The target was restriction endonuclease subunit S from Dyadobacter.

Target sequence: MEFLKPIKYFDFEDCEEAKLGAVATITTGCQYAQFEWPDENLQPFTLIEKLVGDSIILGEQKYMRVSEREKKKFGFQHGDIIFTHNSSSSQLGNCVLYDLPHFVLHTKYLRIVANERVNSHFLLLMLTQLCLEGNIHRIAKQKGSVYYVSIEDLKRLKILVPTIEHQKQLLDFHIRA

Starting minibinder sequence: MSIKISFEDGRLSIAFFEGKITEKEFLKERREFLKLRKEENKNGASRKTRRAFRMIALVLLYFYKKFFKN

Structure prediction before any mutation:
């Protein structure tokens, strides 16, 4: 019989606190462009229908004329966080990492892009935790069955920012369940 | 695997050990953690202590999703 020894130990005794706006940029999508029939000069795109768990459910592929500047400004990129800020109560605060090969355009979701102070996966976990703790709903406004959180209120939320090394320690840890 | 959360001298930590843990056992540990957090907040936990509780809550969320969510 062997004595138990921990395979991993976490002790984040002291973490910096920062506003979300200090570690990420948060932007809205563009207005929905004119739907057109496919041709070689149109960019195929999709809209997000909904977020379910860690999955992105897409609507039908559509086509639009969009400049390269607009594509970069309003399209999701790998590692971006898709955040539900305008929805029913049950959907509010749902967020996932974007990891699709398609050009995805949105008008109903926020794009949250981590800066160099946080790993994007760590930031996703923090936002998820804030949502589960009710912090997103606490700052939301309600009209009927619809809830809305402004970008400015999101930016003011306080999050914990451990060192990059501590973020990596959490994300790289693998154990069997 | 087993999980031990300790709070000593204002220091909060979590350790993982070899072995198997069921979802039920994990959620039991999480419930005990939440009770501890609530009690310490009621007793006027310092800002440092409240931050530590938030970090452990995040660690528990990460591992729950990783090992028990599809």
């Amino acid at each position: 019989m062997e004595f138990l020894k921990p395979i991993k130990y976490f002790d984040f005794e002291d973490c910096e606190e920062a506003k979300l706006g200090a570690v990420a940029t948060i932007t809205t999508g563009c207005q929905y462009a004119q739907f057109e029939w496919p041709d070689e000069n149109l960019q195929p795109f999709t809209l997000i229908e909904k977020l379910v768990g860690d999955s992105i459910i897409l609507g039908e592929q559509k086509y639009m004329r969009v400049s390269e500047r607009e594509k970069k400004k309003f399209g999701f990129q790998h590692g971006d966080i898709i955040f539900t800020h305008n929805s029913s109560s049950s959907q509010l605060g749902n967020c996932v990492l974007y990891d699709l090969p398609h050009f995805v355009l949105h008008t109903k979701y926020l794009r949250i892009v981590a800066n160099e102070r946080v790993n994007s996966h760590f930031l996703l976990l923090m936002l998820t935790q804030l949502c589960l703790e009710g912090n997103i709903h606490r700052i939301a406004k309600q009209k009927g069955s619809v809830y809305y959180v402004s970008i400015e209120d999101l930016k003011r939320l306080k999050i914990l920012v451990p060192t990059i090394e501590h973020q990596k320690q959490l994300l790289d840890f693998h154990i069997r369940a | 695997m087993s999980i031990k959360i300790s709070f000593e001298d204002g220091r909060l930590s979590i350790a993982f050990f070899e072995g198997k843990i069921t979802e039920k056992e994990f959620l039991k540990e999480r419930r005990e953690f939440l009770k501890l957090r609530k009690e310490e907040n009621k007793n006027g936990a310092s800002r440092k202590t409240r931050r530590a509780f938030r970090m452990i809550a995040l660690v528990l969320l990460y591992f729950y999703k990783k090992f028990f969510k599809n």

All structures and effects on binding here are a model's predictions, plausible guesses rather than measurements.

The first trial made R11F and F16Y in the binder's second strand. Arg11 had formed a salt bridge with target Asp11, while Phe16 had paired with the backbone of target Ile7 and Lys8 and rested against Phe10, Phe173 and Ile175. In this variant, predicted recognition of the target was far poorer, so the starting design remained the reference. No reliable pose emerged. Losing a charge pair or adding a hydroxyl among hydrophobic groups could each have been responsible.

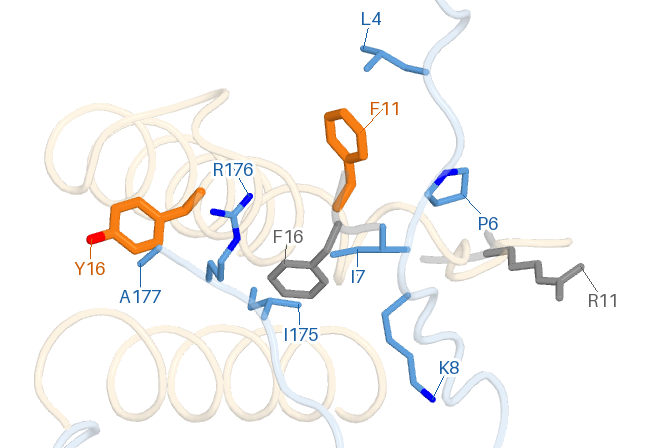
F16Y and R11F overlaid on the earlier pose, with old side chains gray, new ones orange and target residues, including Ile7, Lys8 and Ile175, blue. These views use one predicted model apiece and draw its polar contacts as dashes; the discussion ignores those that don't recur across predictions.

Trial 2 combined I14L and R54Y. Binder Ile14 had met target Phe10 through both backbone and side chain, and Arg54, on the binder's second helix, had touched target Leu160. The prediction was a far worse binder. It could not be placed with confidence, leaving the cause unresolved.

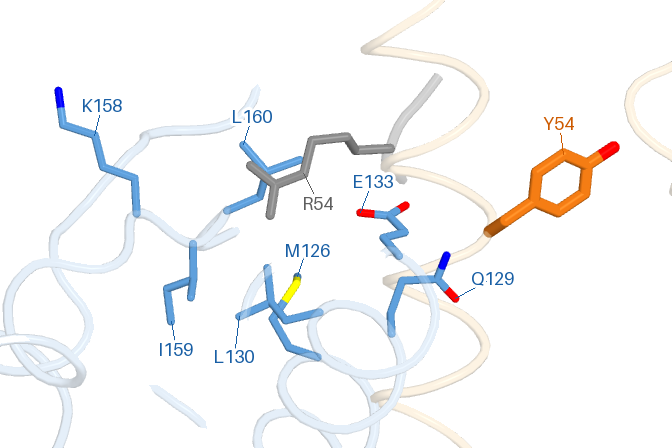
R54Y overlaid on the earlier pose, near target Gln129, Glu133 and Leu160.

Trial 3 introduced L12V, F17Y and R54Q. In the binder, Leu12 had grazed target Asp11, Phe17 had covered target Leu4, Lys5 and Pro6, and Arg54 had met target Leu160. Engineered into the reference, these mutations loosened predicted binding. With no dependable pose, none could be singled out.

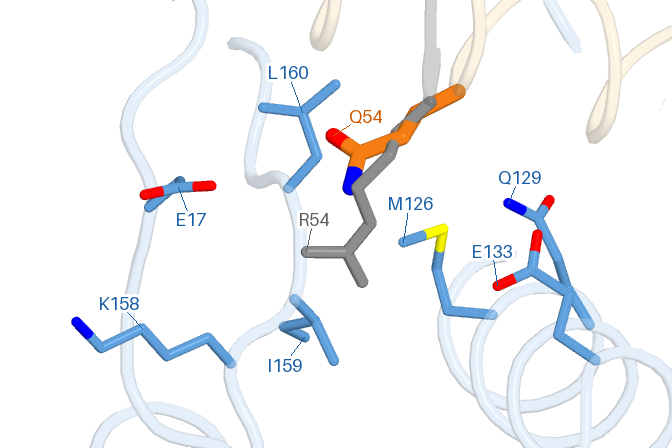
R54Q beside target Met126, Gln129 and Leu160.

Trial 4 made R51L and K66V in the second helix. Arg51 had formed a salt bridge with target Glu17 and a hydrogen bond to the Cys15 backbone; binder Lys66 had bonded to the backbone of target Phe173. Relative to the reference, the pair seemed to leave modelled complex formation unaffected, and it was not kept. Leu51 lay against target Glu17 and Val66 against target His174, while contacts with target Ile175 were lost. Binder Arg54 took over the salt bridge, which may have compensated.

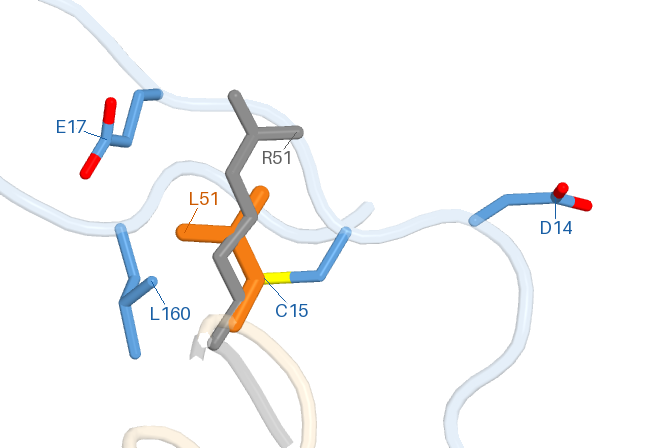
R51L with target Cys15, Glu17 and Leu160.

Trial 5 paired M55A with K66V. Binder Met55 had sat among target Phe12, Cys15, Phe122 and Leu160, and Lys66 had bonded to target Phe173. Once both were introduced, the design became a much weaker predicted binder, without a reliable pose. Since K66V had been tolerated in the previous combination, the likelier cause was alanine leaving a hydrophobic pocket empty.

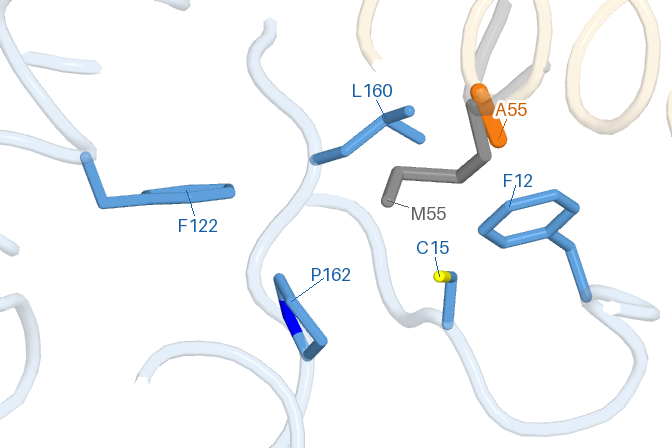
M55A amid target Phe12, Cys15, Phe122 and Leu160.

Trial 6 tested K66I alone, replacing the lysine that reached the backbone of target Phe173. Computed recognition was poorer in this variant. Ile66 only brushed that residue, and binder Phe16 and Phe63 lost touch with target Ile175. New contacts with target Phe12 and Leu170 apparently did not repay the losses.

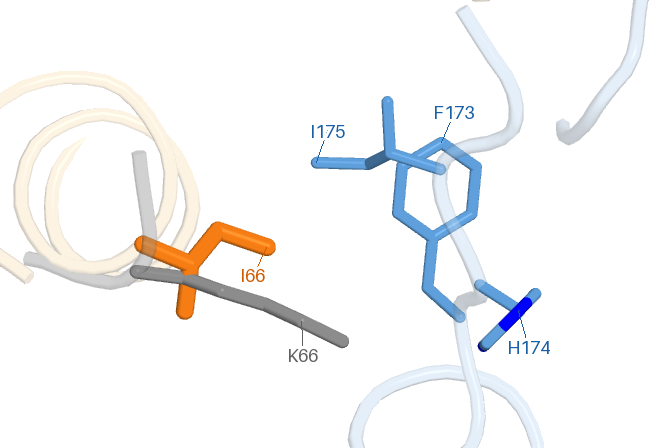
K66I beside target Phe173, His174 and Ile175.

Trial 7 combined I21F and K65L. Ile21, in a binder loop, had no lasting partner, whereas Lys65 had formed a salt bridge with target Asp54. The result was essentially no change in predicted binding, and the reference stayed. Phe21 found no steady contact either, and Leu65 skimmed target Leu125 and Thr128. The bridge seemed dispensable, as charge pairs exposed to water often are.

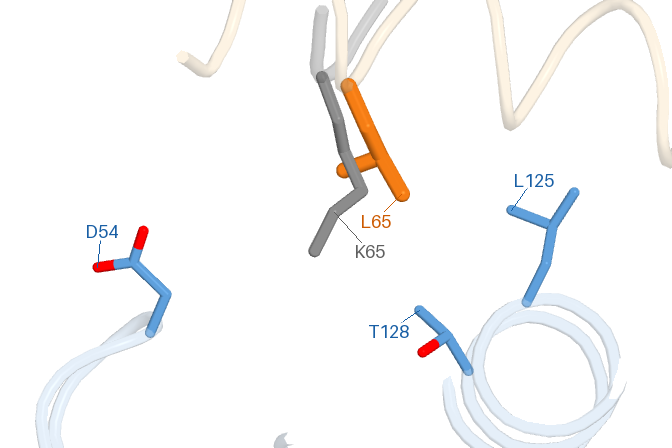
K65L with target Asp54, Leu125 and Thr128.

Trial 8 made I14W, at the strand position paired with target Phe10. Built into the reference, this mutation greatly loosened modelled binding, and no trustworthy pose remained. The bulky indole probably could not fit while the two backbones stayed close enough to hydrogen-bond.

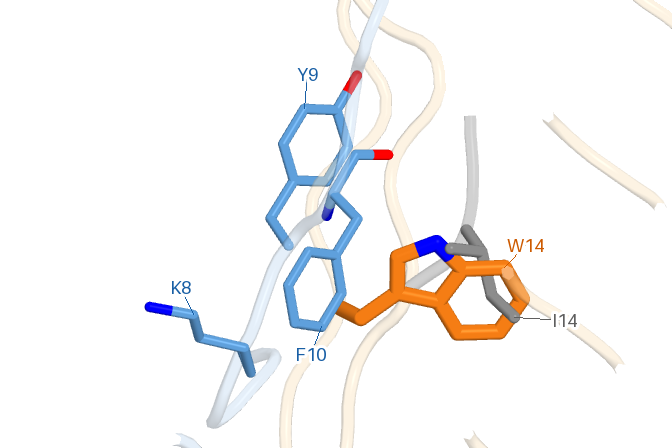
I14W overlaid on the earlier pose, against target Lys8, Tyr9 and Phe10.

Trial 9 made I56V in the second helix, where Ile56 had only grazed target Phe10. Compared with the reference, it seemed to favor predicted complex formation and was carried forward. Val56 settled against target Phe12. Valine keeps isoleucine's branching with one carbon fewer, which may have let the helix seat more comfortably.

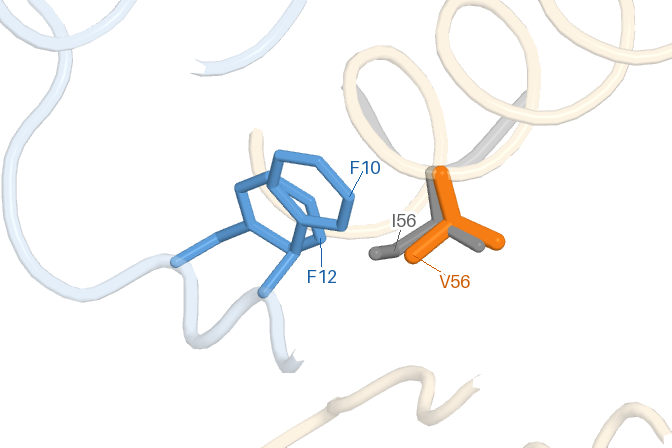
I56V beside target Phe10 and Phe12.

Trial 10 combined K48R and A52Y. Binder Lys48 had formed a salt bridge with target Glu13, and Ala52 had lightly touched target Phe12. With these in place, the design became a far weaker binder in the prediction. Arg48 kept the bridge and Tyr52 leaned on target Glu13, but binder Val56 and Val59 lost target Phe12 and Phe10, respectively. The large tyrosine may have wedged the helix away, though it was not tested alone.

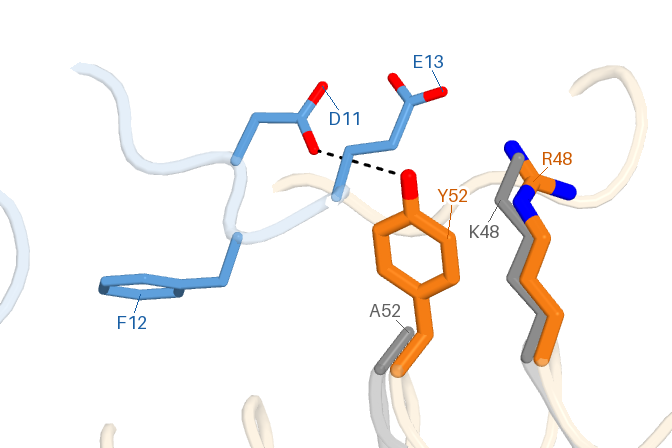
A52Y and K48R near target Asp11, Phe12 and Glu13.

Trial 11 made R51V, A57H and K69L. Binder Arg51 had bonded to the backbone of target Cys15 and touched Leu160; Ala57 had brushed target Gln129 and Glu133, and Lys69 target Gly53. The variant's predicted recognition was much poorer. Val51 touched target Cys15 and Glu17, His57 bonded to target Gln129, and Leu69 had no steady partner. Binder Ser13 lost its hydrogen bond to target Tyr9 and Met55 its contact with target Cys15, so the new bond perhaps came at the expense of the wider fit.

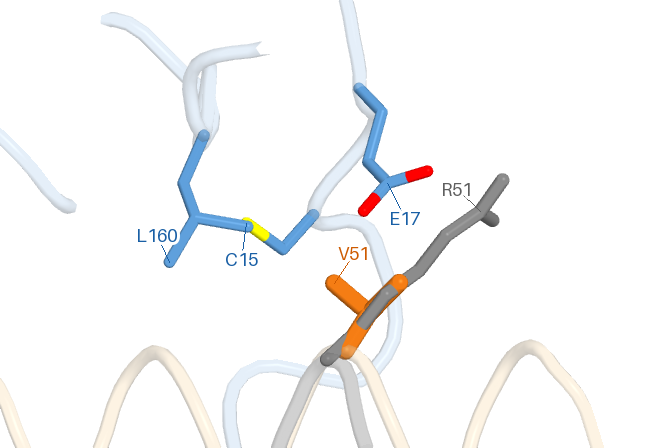
R51V with target Cys15, Glu17 and Leu160.

Trial 12 rewrote the strand with I14L, A15H and F16L. Binder Ile14 and Phe16 had paired with the target backbone and together contacted its Phe10, Phe12 and Phe173, while Ala15 had skimmed target Pro6, Lys8 and Tyr9. The computed outcome was a much worse binder with no credible pose. Hydrophobic character alone may not suffice here, although the histidine could also have been at fault.

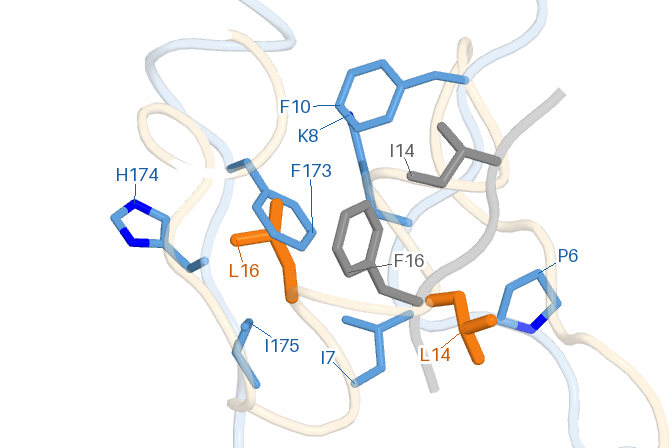
F16L and I14L overlaid on the earlier pose, near target Lys8, Phe10 and Phe173.

Trial 13 brought together R54Q and K66I, replacing the arginine on target Leu160 and the lysine bonded to target Phe173. Engineered into the reference, they tightened predicted binding and were both kept. Gln54 retained target Leu160 and gained a backbone hydrogen bond with target Gln129, while binder Ile66 and Met1 rested on target Phe173. K66I alone had hurt, and R54Q had belonged to a losing combination, so their value probably depended on context, which now included Val56.

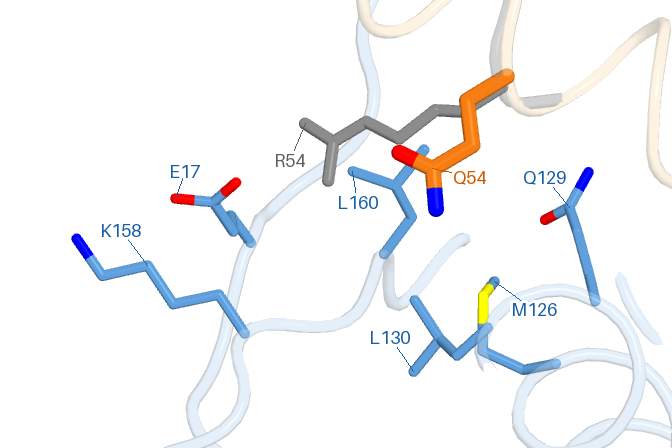
R54Q among target Met126, Gln129, Leu130 and Leu160.

Trial 14 made A15S, L58A and L61R. Binder Ala15 had touched target Pro6; Leu58 had lain against target Phe122, Leu125, Met126, Gln129 and Leu170; and Leu61 had met target Thr128, Gln129 and Leu132. Once these were introduced, the design became a tighter predicted binder and the new reference. Ser15 kept its contact, and Ala58 retained only target Leu125 and Gln129. Arg61 still lay along target Thr128 and Leu132 but also hydrogen-bonded to Gln129 and the Leu125 backbone. Arginine's long stem and polar tip plausibly suited this mixed surface. Binder Leu12 also gained backbone pairing with target Phe12, perhaps because the smaller Ala58 let the binder shift.

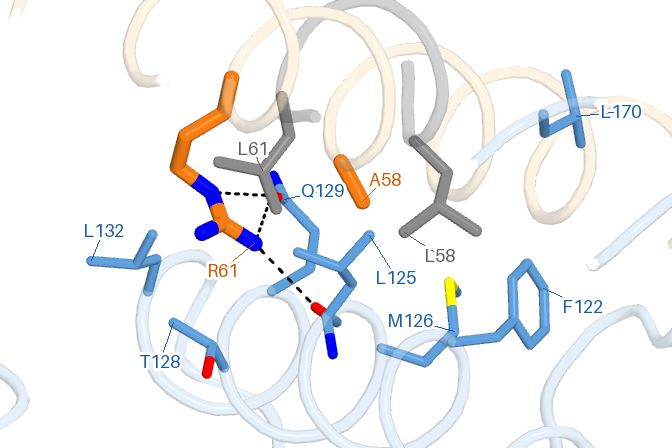
L61R and L58A facing target Leu125, Thr128, Gln129 and Leu132.

Trial 15 combined K24E, R51L and Q54I. Lys24, in the binder's first helix, had no steady contact. Arg51 had formed a salt bridge with target Glu17 and touched Lys158 and Ile159, and Gln54 had by then bonded to target Glu133 and Asn135. Relative to the reference, the set seemed to favor modelled complex formation and was adopted. Glu24 remained without a partner, Leu51 kept the arginine's neighbors, and Ile54 lay on target Gln129 and Leu130. Nonpolar packing may have outweighed the lost polar bonds, though no mutation was isolated.

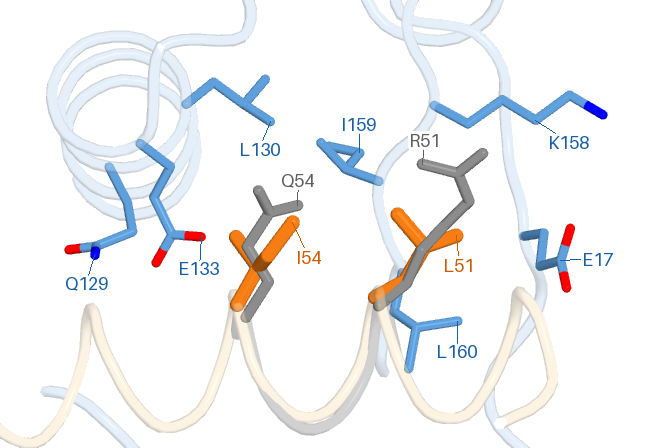
R51L and Q54I with target Glu17, Gln129, Leu130, Lys158 and Ile159.

Trial 16 made R11T and F16G. Binder Arg11 had formed salt bridges with target Asp11 and Glu13, and Phe16 had pressed against target Lys8, Phe10 and Phe173. In this variant, predicted recognition was poorer. Thr11 still touched both acids and hydrogen-bonded to target Glu13, but Gly16 kept only a backbone bond to target Ile7. Lost charge pairing, the missing ring and a more flexible strand could all have contributed.

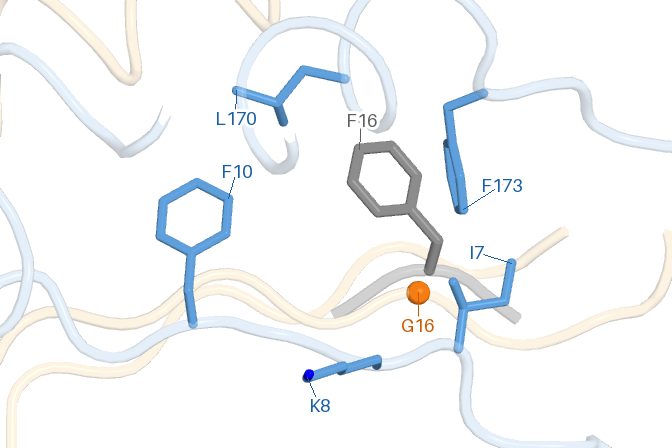
F16G near target Ile7, Lys8, Phe10 and Phe173.

Trial 17 made R61V, Y62V and F63L. Binder Arg61 had bonded to target Gln129, Tyr62 had nestled among target His121, Leu125, Leu171 and Phe173, and Phe63 had also touched target Phe173. With these mutations, the design became a weaker predicted binder. Val61 scarcely reached target Gln129 and Val62 kept only target Leu125, although Leu63 held its contact. The valines were probably too short to span the gap.

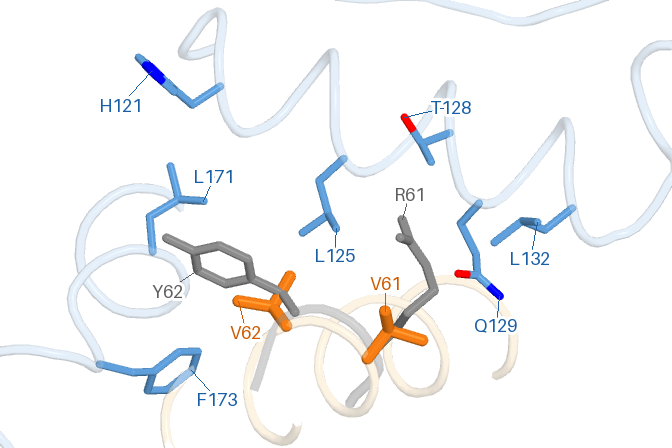
Y62V and R61V facing target His121, Leu125, Gln129 and Leu171.

The best design was the reference from trial 15, predicted to bind far better than the start. It carried A15S, K24E, R51L, R54I, I56V, L58A, L61R and K66I.

Final sequence: MSIKISFEDGRLSISFFEGKITEEEFLKERREFLKLRKEENKNGASRKTRLAFIMVAAVLRYFYKIFFKN

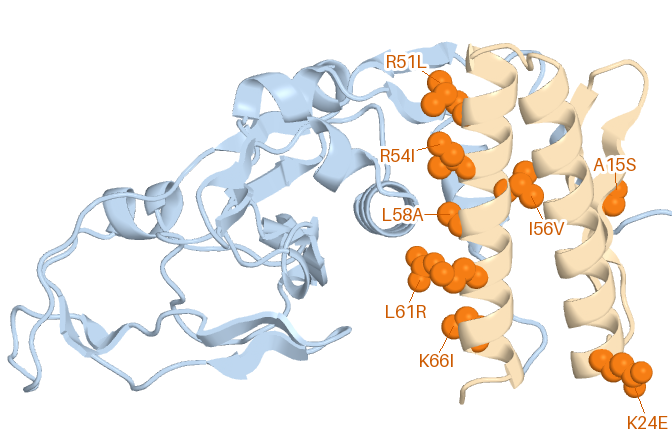
The final complex, with the target pale blue, the binder pale orange and side chains that differ from the start as orange spheres.

The predictions favored a binder that paired one strand with the target backbone between Ile7 and Phe12 and laid a helix across the adjoining hydrophobic surface. On the binder's strand, they favored Ile14 and Phe16 against the target's phenylalanines, with Arg11 facing its acids. On the binder's helix, they favored a long hydrophobic Met55, compact residues at 52, 56 and 58, Arg61 reaching target Gln129, and aromatic Tyr62. Nonpolar residues at binder positions 51, 54 and 66 helped only in particular combinations.

The clearest thing to avoid was tryptophan at binder position 14. Variants that replaced the binder's Phe16, enlarged Ala52, or shortened Met55 or Arg61 and Tyr62 were also disfavored, though each carried other mutations that may have shared the blame.